The target was a CopM family metallochaperone from Hyphomicrobiales.

Target sequence: MAGMTGQGAMAGMQMGTPGGDQGVASLAMNAVNERMHREMAMEYTGNVDADFVRNMIAHHQGAVDMAKIEVAFGKDPKIRQLAEAVIKAQEEEIAMMRSWLTENARQ

Starting minibinder: MSFKEKLKALKEKARKALGDDPTLLDLFNDIVETKEEKPDEDSDKTDDFLKKLLNAMKDQYNERKRRKKQ

Predicted structure:
């Protein structure tokens, strides 16, 4: 019954309610992930540098928000410390990538 | 109060409650913006989620503030 098992799970979760835990941290994770995927669903231009930068900015914004959720709700000090490092490093990378876009928005 | 007015009020509550921690405040504001961009469902359900999220973030912020003071 592999097909029925897969179908049953998807049918119960397709109504705009995310699957999994329904606590506030889990719903926040779903919201962050949804926005990241929406922003990364772009039409690529074929300029690989620009396409990479725009896509990676969206990816990093999602990763930073996920790490902020860990800072807000996480309990393991090692993972919270990792999340803080992720925030710092990826915010710096976002700033660099945005600067690159500004300098290279000449088409 | 309209849904947009409710969201504006929640962002103001978050600024007062979390404004000392820009990481938490920016997170809450980003999630509000995400819901504003795609309010495709029950606005009451979204409002309830955001209120519960803010309250949970306030509790974590205050608990950690007490622990850091030692």
């Amino acid at each position: 019954m592999a097909g029925m098992t897969g179908q049953g799970a998807m049918a119960g979760m397709q109504m705009g309610t995310p699957g999994g835990d329904q606590g506030v941290a889990s719903l926040a994770m779903n919201a962050v992930n949804e926005r990241m995927h929406r922003e990364m669903a772009m039409e690529y231009t074929g300029n690989v540098d620009a396409d990479f930068v725009r896509n990676m900015i969206a990816h990093h914004q999602g990763a930073v928000d996920m790490a902020k959720i860990e800072v807000a709700f996480g309990k393991d000090p090692k993972i919270r410390q990792l999340a803080e490092a992720v925030i710092k490093a990826q915010e710096e990378e976002i700033a660099m990538m945005r600067s690159w876009l500004t300098e290279n928005a000449r088409q | 109060m309209s849904f947009k007015e409710k969201l504006k009020a929640l962002k103001e509550k978050a600024r007062k409650a979390l404004g000392d921690d820009p990481t938490l405040l920016d997170l809450f504001n980003d999630i509000v913006e995400t819901k504003e961009e795609k309010p495709d469902e029950d606005s009451d359900k979204t409002d309830d989620f955001l209120k519960k999220l803010l309250n949970a973030m306030k509790d974590q912020y205050n608990e950690r503030k007490r622990r850091k003071k030692q």

All structures here were computed, not measured, so every effect on binding should be read as a prediction.

The first step, A56L in helix 3 of the binder, scored far below the starting design, which remained the working design. A56 had rested against target F73, whereas the leucine variant could not be placed on the target with confidence. A methyl group may be about all that fits so close to the aromatic ring.

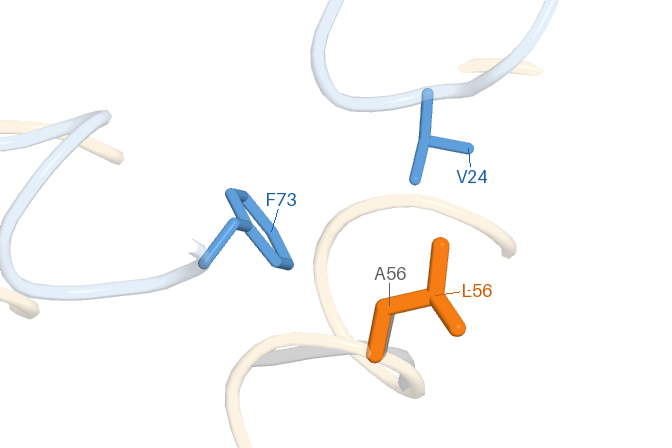
A56L near target V24 and F73, with the variant laid onto the earlier design's pose, the old side chain in gray, the new one in orange and target residues in blue. Each close-up shows one of several predicted models, with close polar atoms joined by dashes; the description keeps to bonds found in a majority of the models.

L27V, in helix 2, gave a much poorer predicted binder and was discarded. Binder L27 had lain across target D65, K68 and I69, and with valine no reliable binding arrangement emerged. Valine is shorter and branches next to the backbone, so it plausibly lacked the reach and shape to cover this surface.

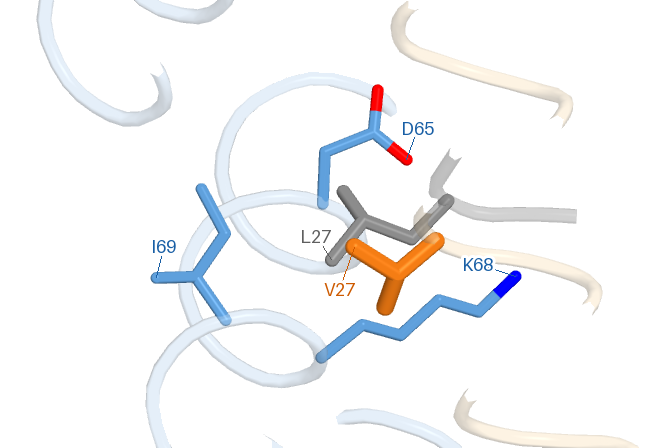
L27V beside target D65, K68 and I69.

With T34I, also in helix 2, the modelled interaction became stronger, and this variant became the working design. Threonine had touched target A31 and R35; isoleucine kept both and reached V32 as well. Exchanging a hydroxyl for more hydrocarbon probably suited a patch formed by alanine, valine and the aliphatic stem of arginine. Nearby, binder D30 gained a salt bridge to target K68, while binder L27 lost contact with target D65.

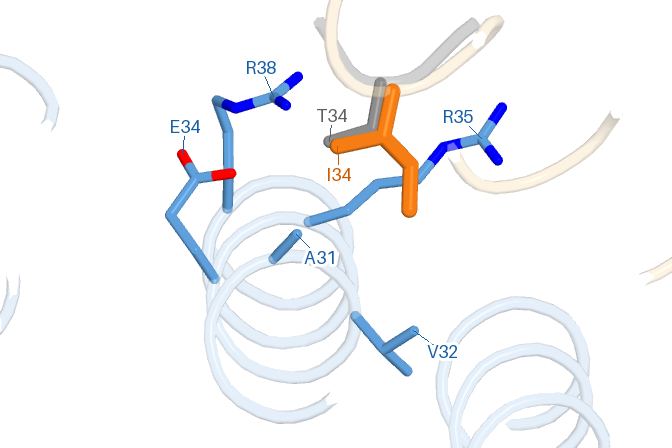
T34I among target A31, V32, E34, R35 and R38.

K45D, in helix 3, scored level with the working design and was not kept. Although the lysine had hydrogen-bonded to target T17 in the starting design, it had no consistent partner by this stage, and neither did aspartate. That may be why reversing the charge mattered so little.

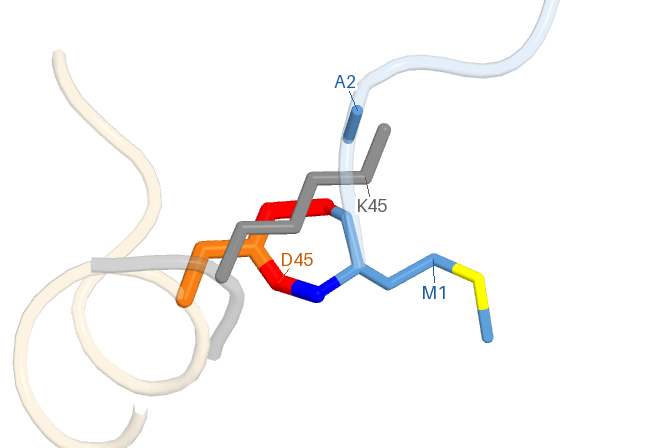
K45D with target M1 and A2.

By the model, D30F in helix 2 was far less likely to bind, and it was rejected. The aspartate had sat against target D65, a like charge, while forming its salt bridge with target K68. Phenylalanine removed the possible repulsion but also the ion pair, and the variant had no dependable placement. A large nonpolar ring was probably ill suited to these charged neighbours.

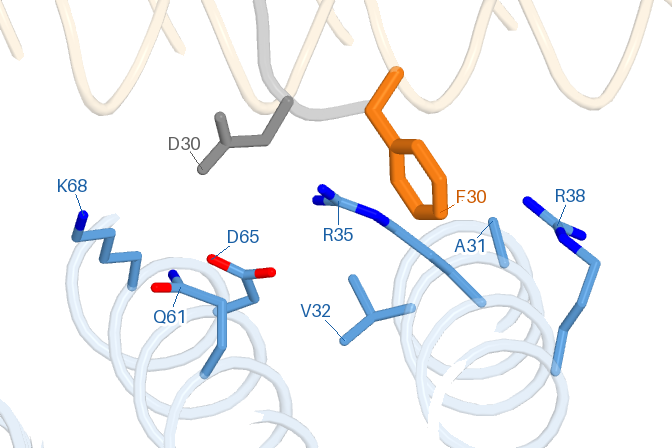
D30F with surrounding target residues, including R35, Q61, D65 and K68.

The pair L27W+D40L was greatly inferior by the score and was dropped. Binder L27 had contacted target K68 and I69, while D40, in the loop between helices 2 and 3, had no regular partner. The model could not settle on a complex for the variant. Crowding by tryptophan is a reasonable explanation, although an effect of the loop substitution could not be excluded.

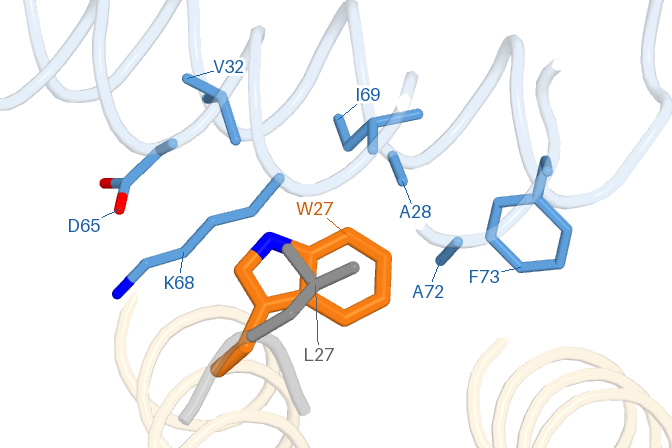
L27W with nearby target residues, including D65, K68, I69 and A72.

L24I+E41K was neither a better nor a poorer predicted binder, so the working design stood. In helix 2, isoleucine met target A72 just as leucine had, suggesting that either isomer could supply this small hydrophobic contact. Loop position 41 made no lasting contact with either charge. Binder K38 came up against the similarly charged target R38, with no evident net cost.

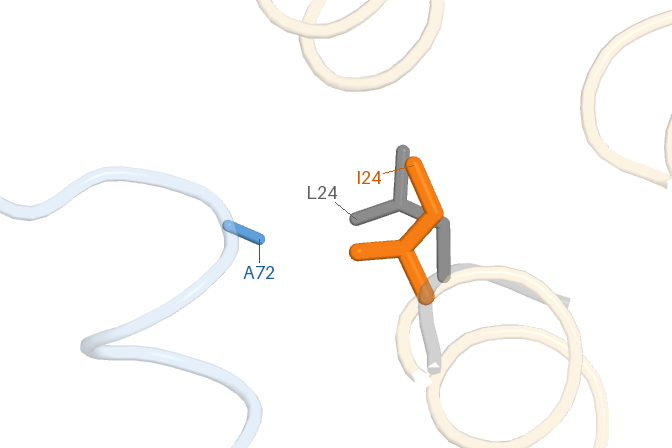
L24I next to target A72.

M57L, in helix 3, scored above the working design and replaced it. Both methionine and leucine lay against target F73, and binder L53 lost its contact with target V24, so the contacts did not explain the gain. Leucine is less flexible than methionine and favors helices, which may have given the ring a steadier surface.

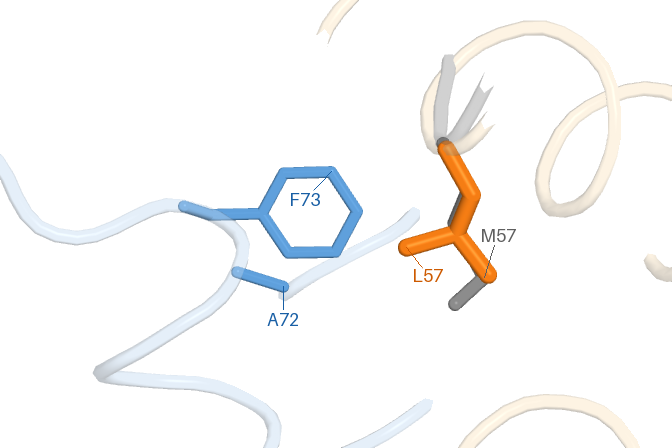
M57L beside target A72 and F73.

Tried again on this background, K45D left the modelled interaction essentially unchanged and was set aside. The lysine had only grazed target T17, and aspartate found no stable partner, while binder E33 gained packing against target R35. Position 45 again appeared peripheral.

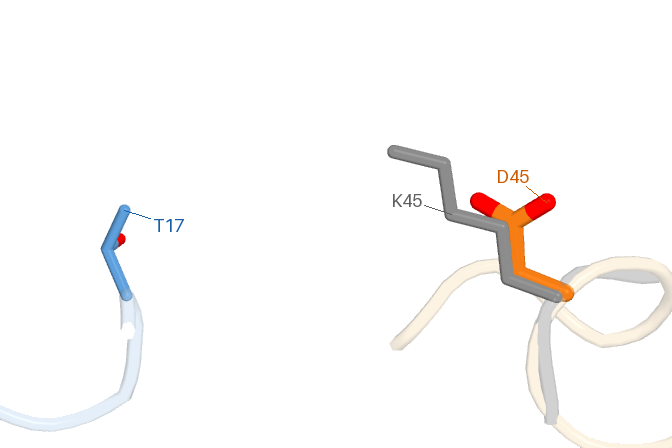
K45D near target T17.

The helix 3 substitution F49H made a poorer predicted binder and was not retained. Phenylalanine had covered target V24, L27 and A28; histidine kept the first two but lost A28. Binder L53 regained its contact with target V24, yet this did not make up the difference. The smaller, more polar ring was probably a worse match for three nonpolar side chains.

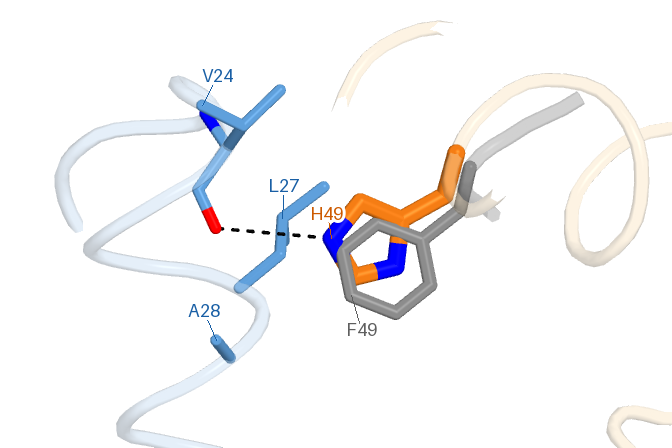
F49H against target V24, L27 and A28.

D26Q, in helix 2, was about equal by the score and was not adopted. Aspartate and glutamine each made only marginal contact with target K68, so the negative charge at this position apparently contributed little. Binder K38 also moved close to target R38.

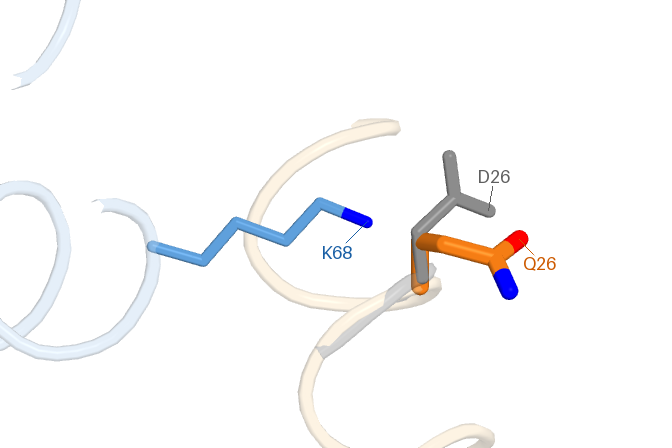
D26Q near target K68.

The model rated D44E+Q60I, both in helix 3, about as likely to bind as the working design, which was kept. Neither acidic residue at position 44 engaged the target consistently. Q60 had touched target F73, and isoleucine added A72, but binder T23 lost its contact with target K68. The gain and the loss may have offset each other.

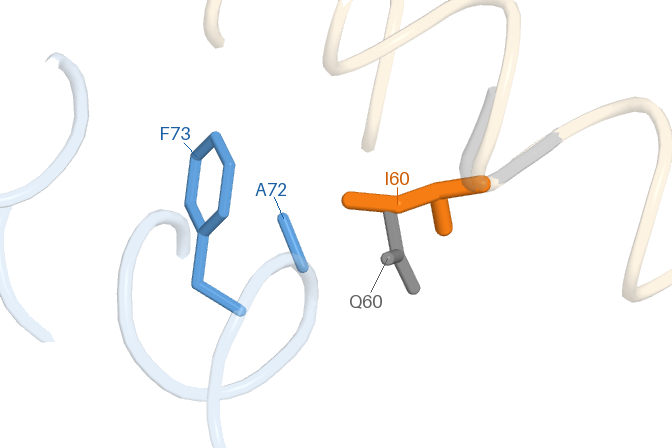
Q60I beside target A72 and F73.

L27G+D30S, in helix 2, weakened the modelled interaction and was rejected. Where leucine had leaned on target K68 and I69, glycine only brushed K68. Serine replaced the like-charge contact with target D65 by a hydrogen bond, but gave up the salt bridge to K68. Lost packing, the lost ion pair and glycine's low helix propensity could all have contributed; this step did not separate them.

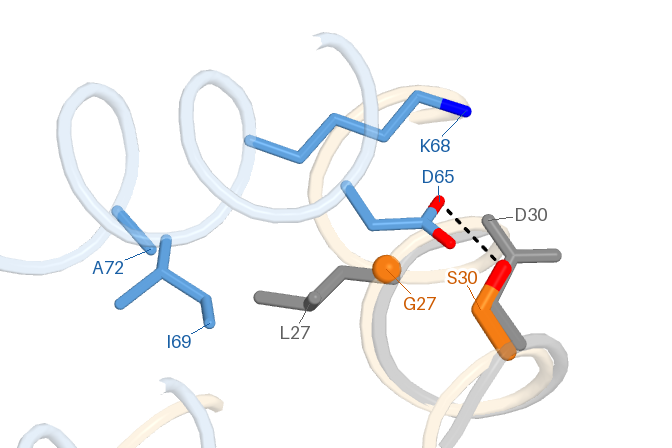
L27G+D30S with target D65, K68, I69 and A72.

K38W+F49L scored far below the working design and went no further. In the binder's loop, K38 had formed a salt bridge with target E34. Tryptophan instead lay against target R35 and R38, and binder E37 lost its salt bridges to both arginines. In helix 3, leucine at position 49 kept target V24 and L27 but missed A28, as histidine had. Either the disrupted charge network or the reduced hydrophobic cover could have been responsible, or both.

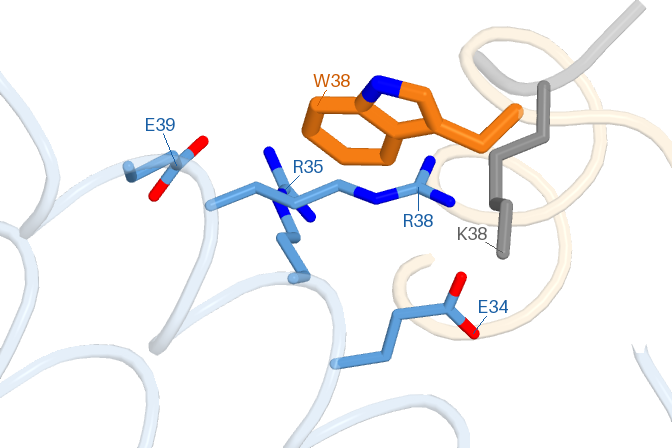
K38W among target E34, R35, R38 and E39.

On its own, Q60I made no appreciable difference to the score and was not carried forward. Isoleucine again added target A72 to the existing contact with F73, while binder T23 came away from target K68 and V71. Extra contact at helix 3 thus seemed to come at the expense of contact at helix 2.

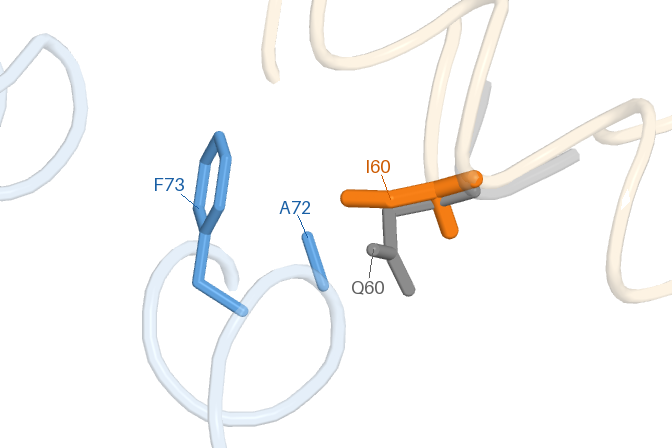
Q60I with target A72 and F73.

The helix 2 pair L27A+I34M was much less likely to bind, by the model, and was discarded. Alanine lost target I69 and scarcely reached K68. Methionine preserved the isoleucine's contacts with target A31, V32 and R35 and extended to D65, while binder D26 and L53 gained contacts with target K68 and V24, respectively. Given the earlier results at position 27, loss of the leucine was the likelier cause, but methionine was never tested alone.

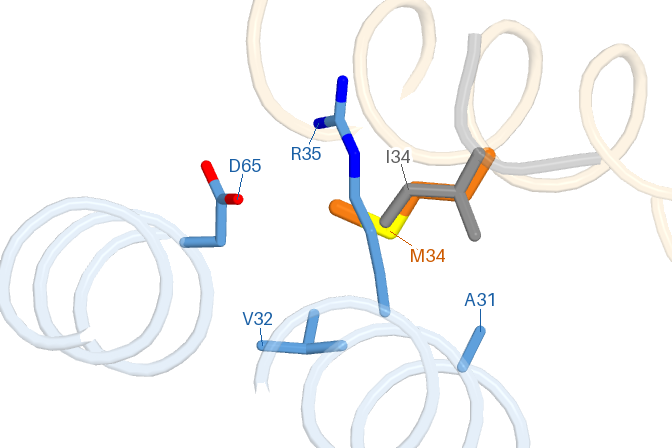
I34M among target A31, V32, R35 and D65.

P39G scored about the same as the working design, which stayed in place. Neither residue at this loop position held a contact with the target, and the added backbone freedom of glycine had no evident effect on predicted binding.

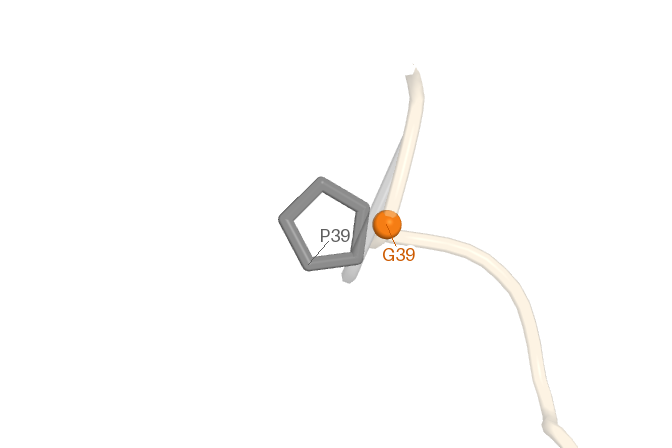
P39G, with no target residue close enough to be drawn.

T23I+T46V was superior by the score and became the working design. In helix 2, T23 had touched target K68 and V71, and isoleucine kept these while extending to I87. Position 46, in helix 3, had no persistent target contact as threonine or as valine. The wider hydrophobic contact at position 23 offered the more direct explanation, but the substitutions were only tested together, and valine may have acted through the binder's own fold.

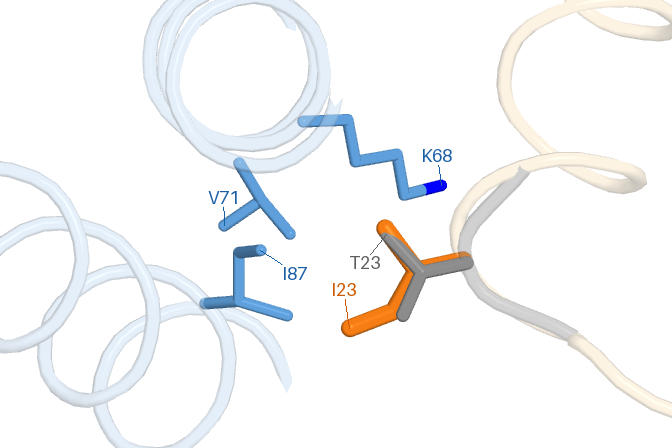
T23I against target K68, V71 and I87.

In this new setting, Q60I was once more an equally good predicted binder and was not kept. Glutamine now touched both target A72 and F73, whereas isoleucine touched only F73, and binder I23 lost target I87. A more hydrophobic side chain at position 60 had brought no benefit in any of its tests.

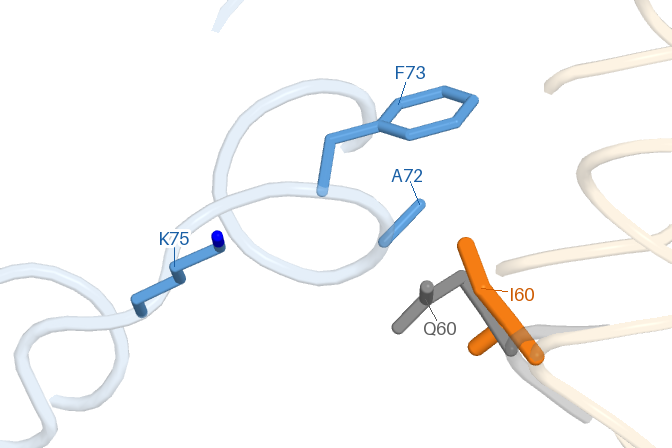
Q60I near target A72, F73 and K75.

The best design overall carried T23I+T34I+T46V+M57L. It scored far above the starting design, and its interface was predicted with confidence.

Final minibinder: MSFKEKLKALKEKARKALGDDPILLDLFNDIVEIKEEKPDEDSDKVDDFLKKLLNALKDQYNERKRRKKQ

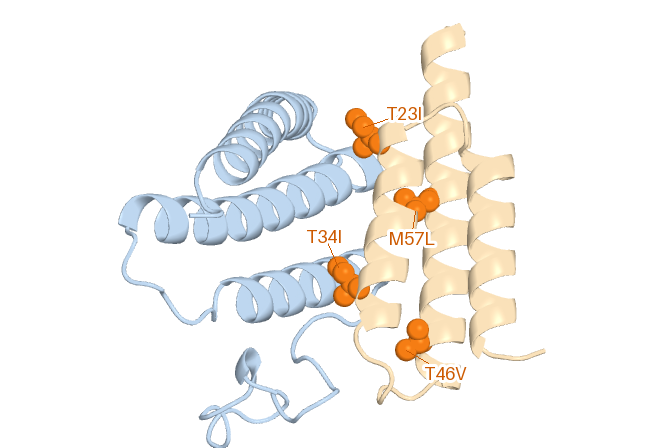
The whole final complex, with the target in pale blue, the binder in pale orange and the side chains that differ from the start as orange spheres.

For this target, the predictions favored closely fitted hydrophobic side chains on binder helices 2 and 3. In helix 2, they favored leucine at position 27 against target K68 and I69, and isoleucine at 34 against target A31, V32 and R35. Isoleucine at 23, reaching target V71 and I87, was favored together with valine at 46, and either leucine or isoleucine served at 24. In helix 3, they favored phenylalanine at 49 across target V24, L27 and A28, with a small alanine at 56 and leucine at 57 against target F73.

The favored design also kept its charge pairs: binder D30 with target K68, binder E33 with target R35, binder E37 with target R35 and R38, and binder K38 with target E34. The predictions argued against more bulk at 56, a smaller or more polar residue at 49, and an aromatic ring at 30. Every variant that replaced binder L27 also fared worse, as did the one with tryptophan at 38, although most of these carried a second substitution. The changes tried at binder positions 26, 39, 41, 44, 45 and 60 offered little predicted gain or loss.